User: The target is CDAN1-interacting nuclease 1.

Target sequence: MALPLAKYKRIISVIKNSTSRECLTDILKLYPGVTYNTLVSIYSQEYQKKIKKEFHRHHSPDMMERYYQRYLTLSNQDFQESILQLIANEVDLSAFLLARIVVERHLAHLHHNGNSPPRTTISNAMKDITLLQNDRLAREVEQCILNDANYGPLIENVKHSTGLEYEYILREKLNNLTLAFLDENDMRLQGYDKTPDIKLEVPIAVNGNIVNWIESKASFGDEHSHATYMKDQYYSYLNRFGPGMVIYWFGFIKELNFDEQPGILIVDSFPLEIITLKACTDHDCN

Starting minibinder: MKKFPLKPVDAYLDRLYKKARLDDGTIDFNKVANMILKRIKKLRKRLEEDPDSDDLQEQIAFSIYSYHVLHKILYELLKKLLQ

Predicted complex (target, then binder):
């Protein structure tokens, strides 16, 4: 959907005042025109912003050691439930990130004389929990990785897979319309270094806009993400290939289309109406 | 990108238009574009087997330029349709 900025800000206010994803159910009741997938995408973006903002506070030496010592205390008391999840809830941090902090401190005390190990050492122990040399910690770390719905490698895999699914849907839509295109691999074989998801071999028109390329984003188009993509991707495509189209499959801020960015059309789904070139006589089609 | 005189390019495109003509007398421009790109792919494979061939490099450059010219023609035609 094209979500008005004022409504987006109200949704963000509810999310920021909440401690869990349960707020999304309440938002659906308040804003029944907004889909669950749109809200999940918005929530994920806000969660990432929150993690960035609070990262240094949770990673101060005093805080990390405090979390580790609390883990040790409860572990020595034979606490029956997940200690890492308990601490993560208490300090309002991702269970995955809390687990990573405790792993860092565990390895520091085990092999590094209290000093933080290299980041690659920590990452390897998160991937291979046998390196922790502690059965309870290994079990709990694995559970934090598997069960964190908001942050971590499983969430990144889900986001990546979802992106691939929508890119496949886009190609199917083009094939069903018999529209010839180059995908990313095709364009790299032609020598292009930066590539949209789709380069149309014959341009089309959508809502009075010429479209030479299509980018698929399986995410909500907020102001920050869109500005980053404009700088890193879309301006390059516009300059190299001409006007094009971006699909934010989970919606976008309506006012983004009102920005003075001629040549980049923003939509929330594959267009229902497309103007294609009909074949013409040898010299002139009009 | 290396540029070529437009007369040979237009002649090449005209031959492709004839091959891509539909039963109703119109031209399938998606087929035209695809024929050029397939030609470039074949020529690049042959160049891998003979990397110093000036003739293959020239044919690739001509095909790339012809693709660019086709895209400019189609872009201008679509602009006229929207007026």
């Amino acid at each position: 959907m094209a979500l008005p900025l004022a409504k987006y800000k109200r949704i963000i206010s509810v999310i920021k005042n909440s401690t869990s994803r349960e707020c999304l159910t309440d938002i659906l009741k308040l804003y029944p025109g907004v889909t669950y997938n749109t809200l999940v995408s918005i929530y994920s973006q806000e969660y990432q912003k929150k993690i960035k903002k609070e990262f240094h506070r949770h990673h101060s030496p005093d805080m990390m050691e405090r979390y580790y010592q609390r883990y040790l205390t409860l572990s020595n008391q034979d606490f029956q439930e997940s200690i890492l999840q308990l601490i993560a809830n208490e300090v309002d941090l991702s269970a995955f990130l809390l687990a990573r902090i405790v792993v860092e401190r565990h390895l520091a005390h085990l092999h590094h004389n209290g000093n933080s190990p290299p980041r690659t050492t920590i990452s390897n122990a998160m991937k291979d929990i046998t390196l922790l040399q502690n059965d309870r910690l290994a079990r709990e770390v694995e559970q934090c990785i598997l069960n964190d719905a908001n942050y971590g490698p499983l969430i990144e895999n889900v986001k990546h897979s979802t992106g691939l699914e929508y890119e496949y849907i886009l190609r199917e839509k083009l094939n069903n319309l018999t529209l010839a295109f180059l995908d990313e691999n095709d364009m790299r074989l032609q020598g292009y270094d930066k590539t949209p998801d789709i380069k149309l071999e014959v341009p089309i028109a959508v809502n009075g806009n010429i479209v030479n390329w299509i980018e698929s984003k399986a995410s909500f188009g907020d102001e920050h993400s869109h500005a980053t993509y404009m700088k890193d991707q879309y301006y390059s495509y516009l300059n190299r290939f001409g006007p094009g189209m971006v699909i934010y499959w989970f919606g976008f801020i309506k006012e983004l289309n009102f920005d003075e960015q001629p040549g980049i059309l923003i939509v929330d789904s594959f267009p229902l109406e497309i103007i294609t070139l009909k074949a013409c006589t040898d010299h002139d089609c009009n | 990108m290396k540029k070529f005189p437009l007369k040979p390019v237009d002649a090449y495109l005209d031959r492709l238009y004839k091959k891509a003509r539909l039963d109703d007398g119109t031209i399938d421009f998606n087929k035209v574009a695809n024929m050029i790109l397939k030609r470039i792919k074949k020529l690049r494979k042959r160049l891998e087997e003979d990397p110093d061939s000036d003739d293959l490099q020239e044919q690739i450059a001509f095909s790339i330029y012809s693709y660019h010219v086709l895209h400019k023609i189609l872009y201008e035609l679509l602009k006229k349709l929207l007026q």

Model: All structures and binding effects discussed here are computed predictions, not experimental measurements.

User: Binder loop residue R21 only grazes target D282. Does R21->M improve or worsen binding?

Model: It worsens predicted binding, so the start remains the parent sequence. The mutant has no reliable pose, so contacts can't explain the result, though losing a positive charge near an acidic residue may matter.

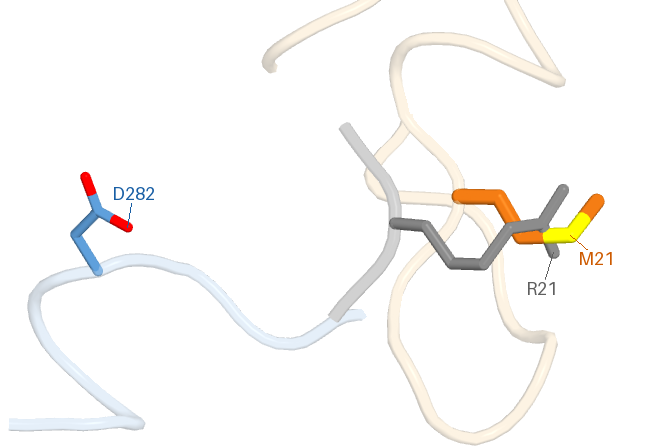
R21->M near target D282, with the old side chain gray, the new one orange and target residues blue. Throughout, dashed lines are the polar contacts of just the one model drawn; the discussion ignores those that don't recur across predictions.

User: L74, in binder helix 3, rests against target V202, P203 and L277. Would binding suffer with L74->S?

Model: No, predicted binding improves greatly, and this becomes the parent sequence. Serine keeps only V202. Elsewhere, binder Y17 and L22 gain contacts with target T281 and K278, and binder R21 forms a salt bridge with target D284, while binder N30, H71 and L82 lose some contact. The smaller side chain may let the binder settle differently.

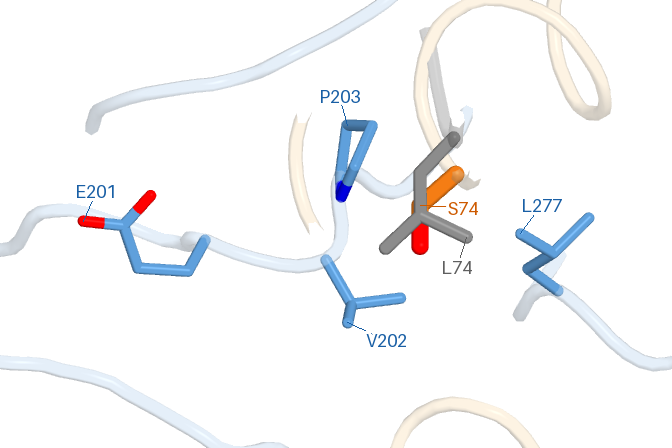
L74->S beside target E201, V202, P203 and L277.

User: Binder loop residue D28 brushes target L277 and K278, and Y67 in helix 3 lies against target L182 and E201. What does D28->G + Y67->F do to the strength of the complex?

Model: It weakens the modelled complex sharply. G28 has no stable contact, and F67 keeps only E201. Binder H71 regains a hydrogen bond to target N212, but the binder loses its Y17 contact, its R21 salt bridge and F29's backbone bond to target L277. Glycine may loosen the loop, though neither swap is isolated.

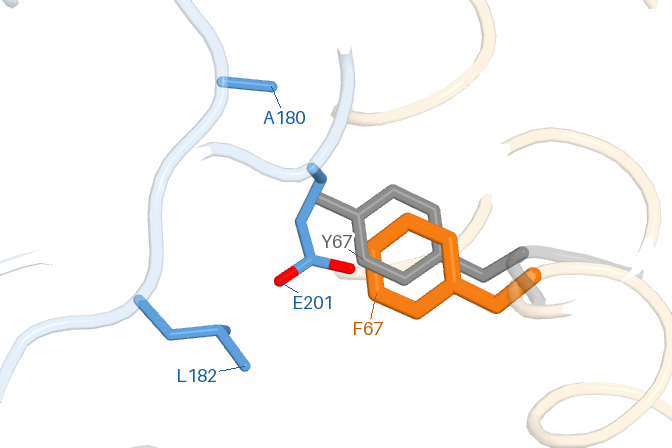
Y67->F with target A180, L182 and E201.

User: Binder L77, in helix 3, contacts target L277. Does L77->Y improve binding, or is it a liability?

Model: It's a severe predicted liability. No dependable pose emerges, so it is only a guess that the ring is too bulky here.

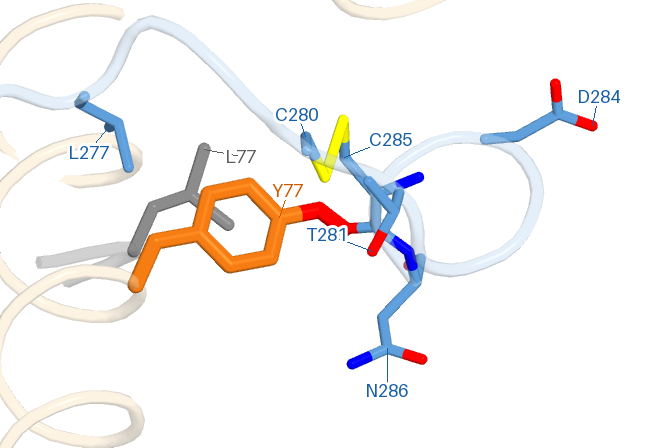
L77->Y among target L277, C280, T281 and D284.

User: N34, in binder helix 2, hydrogen-bonds to the target's T178 backbone and touches its A180. Is binding better or worse with N34->Y?

Model: Worse, by prediction. Tyrosine loses the hydrogen bond and hardly reaches A180, although binder L37 picks up target F181 and L182. The ring probably can't replace a short amide suited to that backbone.

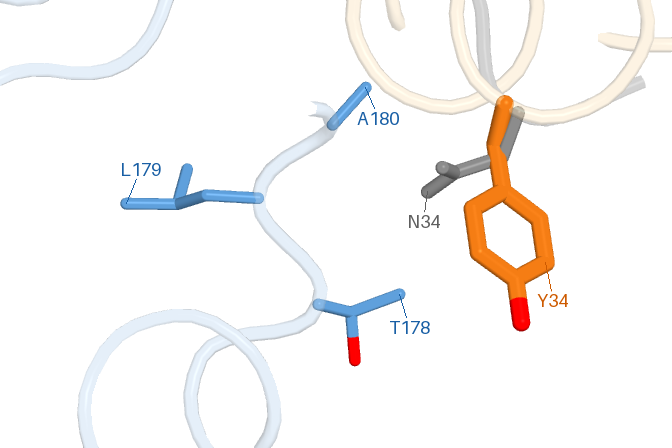
N34->Y beside target T178, L179 and A180.

User: If binder L77, which leans on target L277, took the swap L77->F, would binding suffer?

Model: Yes, it is expected to. Phenylalanine still meets L277, but neighbouring binder L78 loses its contact with that residue. Together with the tyrosine result, this suggests that aromatic rings fit here less well than leucine.

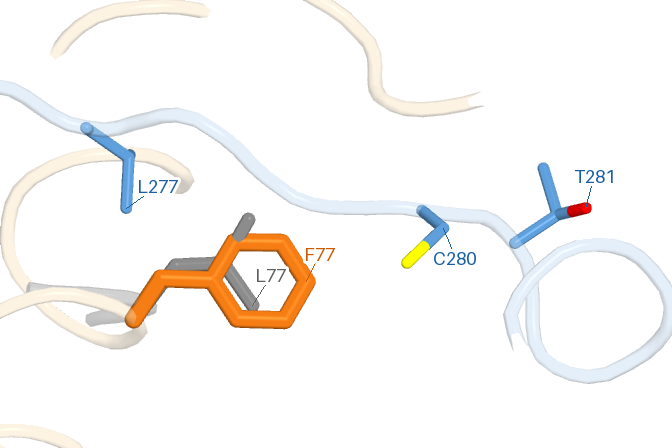
L77->F near target L277, C280 and T281.

User: L37, in binder helix 2, sits against target A180. How does L37->I affect the complex?

Model: It weakens it in the predictions. Isoleucine touches target L182 instead. Binder N34 loses its hydrogen bond, and binder L70 and L78 come off target V202 and L277, respectively. Branching closer to the backbone may nudge the helices out of position.

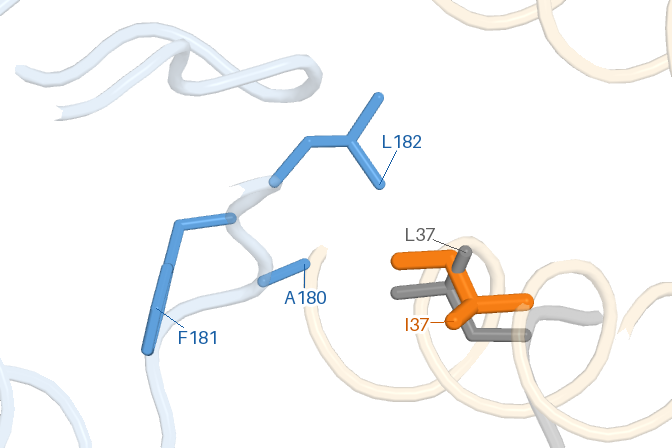
L37->I with target A180, F181 and L182.

User: F29, in binder helix 2, nestles against target V202, L277 and A279, and shares a backbone hydrogen bond with L277. Is F29->N a help or a liability?

Model: A major liability for computed binding. Asparagine retains only V202, and the binder also loses its Y17 and L70 contacts and N34's hydrogen bond. A small polar group probably can't cover this hydrophobic patch as the ring does.

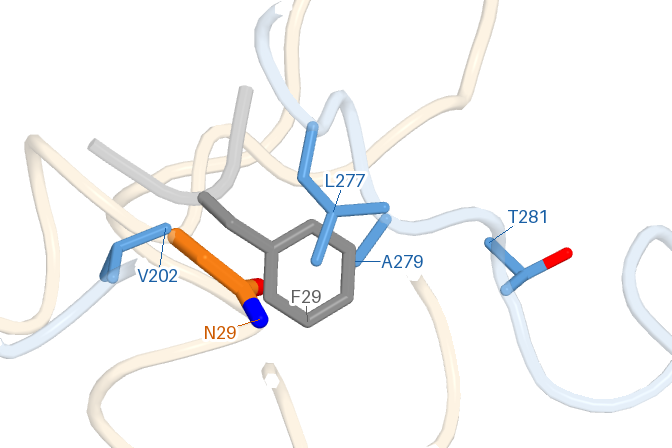
F29->N among target V202, L277, A279 and T281.

User: Binder loop residue G25 just skims target C280. Can you tell me whether G25->Y improves or worsens binding?

Model: It improves predicted binding and joins S74 in the parent sequence. Tyrosine makes only glancing contact with target A279, C280 and D284, so the contacts don't clearly explain the gain.

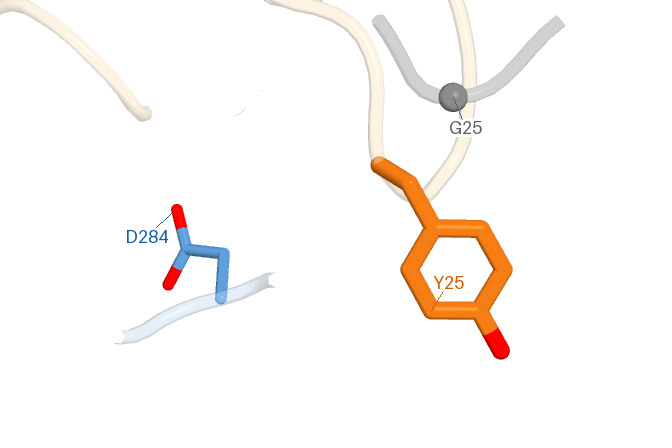
G25->Y near target D284.

User: L82, at the end of binder helix 3, lies on target A205 and I210. Would L82->Y hurt binding?

Model: Yes, modelled binding suffers. Tyrosine keeps A205 but trades I210 for target I275, while binder Y75 gains target P203. Leucine may simply match the shape of these nonpolar strand residues better.

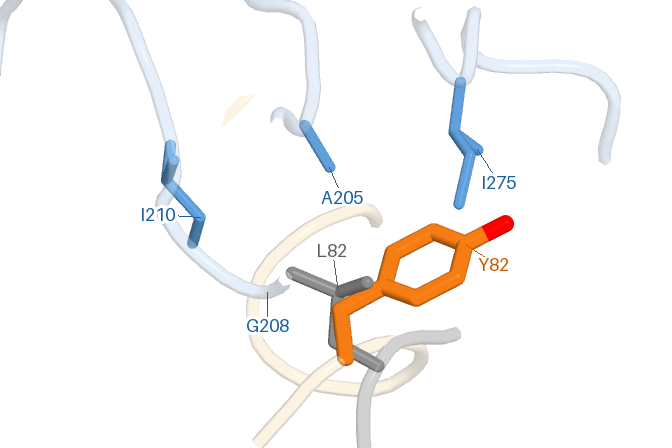
L82->Y with target A205, G208, I210 and I275.

User: Binder N34 still bonds to the target's T178 backbone and touches its A180. What does N34->S do to the strength of the complex?

Model: It is predicted to weaken it greatly, leaving no trustworthy pose. Since both serine and tyrosine fall short, the site likely needs asparagine's particular reach and hydrogen-bonding geometry.

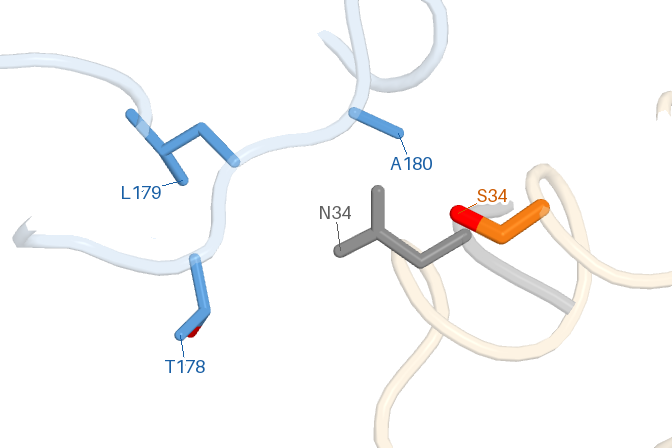
N34->S beside target T178, L179 and A180.

User: In binder helix 2, N30 touches target L179 and bonds to the target's A180 backbone, a turn from N34 on target T178 and A180. Does N30->I + N34->W improve binding, or is it a liability?

Model: It's a large predicted liability, and the mutant can't be placed with confidence. Removing both amides plausibly leaves target backbone groups without partners, but the blame can't be divided between the swaps.

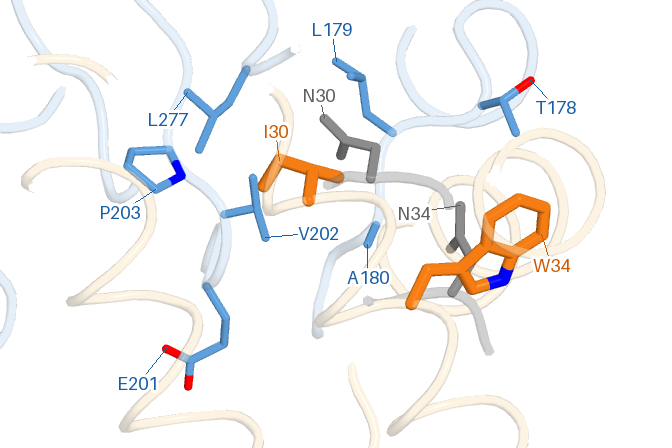
N30->I + N34->W laid onto the parent sequence's pose, near target T178, L179, A180 and V202.

User: In binder helix 3, Y67 contacts target L182 and E201, while L81 scarcely reaches target I275 and L277. Does Y67->A + L81->Q improve or worsen binding?

Model: It improves computed binding, and both swaps enter the parent sequence. A67 only grazes E201, while Q81 hydrogen-bonds to the target's K278 backbone. Binder H71 trades its bond to the target's E201 backbone for one to target N212. Binder L37 and Y75 gain target E201 and P203, and binder L70 leaves target V202. Glutamine's new bond may help, but neither swap can be credited alone.

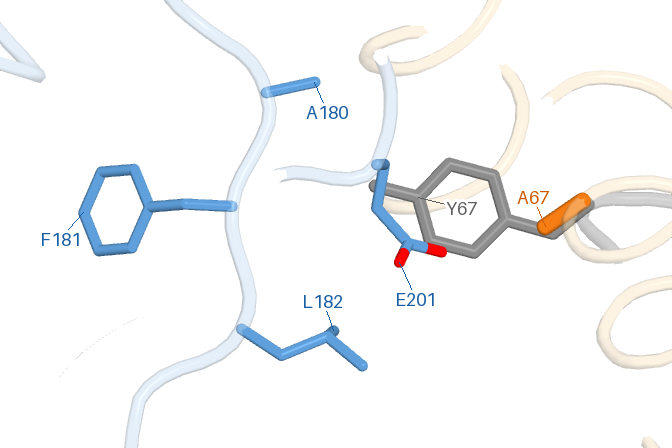
Y67->A with target A180, F181, L182 and E201.

User: In the same helix, binder H71 touches target E201 and bonds to target N212, and binder L82 covers target A205 and I210. Would binding suffer with H71->F + L82->M?

Model: Yes, predicted binding suffers badly, with no reliable pose. Phenylalanine can't make histidine's hydrogen bond, which is a plausible cause, although methionine may contribute too.

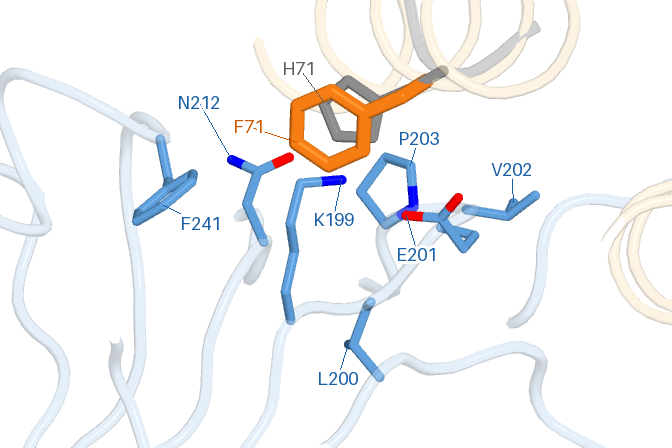
H71->F laid onto the parent sequence's pose, near target E201, P203, N212 and F241.

User: Which design comes out best overall?

Model: The one carrying G25->Y + Y67->A + L74->S + L81->Q, which is predicted to bind far better than the start.

Its sequence: MKKFPLKPVDAYLDRLYKKARLDDYTIDFNKVANMILKRIKKLRKRLEEDPDSDDLQEQIAFSIYSAHVLHKISYELLKKQLQ

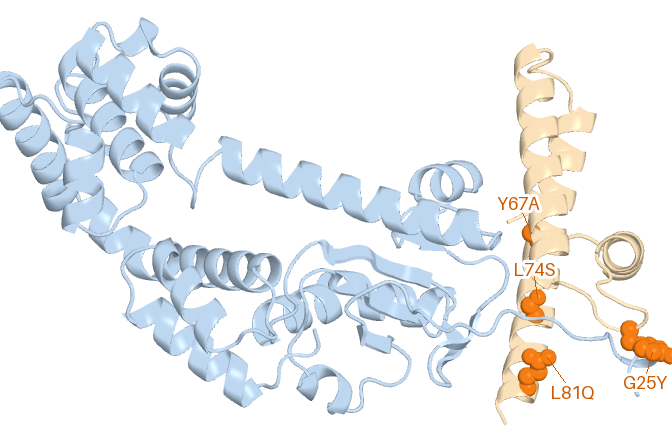
The whole final complex, with the target pale blue, the binder pale orange and side chains that differ from the start as orange spheres.

User: What does this target want from a binder?

Model: The predictions favor hydrophobic side chains over the target's V202, P203, A205, I210 and L277. On the binder, that means phenylalanine at 29 and leucines at 77 and 82, supported by Y75 and L78, with another leucine at 37 against target A180.

They also favor polar groups that reach specific partners. Binder amides N30, N34 and Q81 bond to the target backbone, binder H71 bonds to target N212, and binder R21 pairs with target D284. Serine is much preferred to leucine at binder position 74, tyrosine is preferred to glycine at 25, and alanine works at 67 alongside Q81.

The predictions argue against aromatic rings at binder positions 77 and 82, isoleucine at 37, a small polar residue at 29, and giving up R21's charge or N34's amide.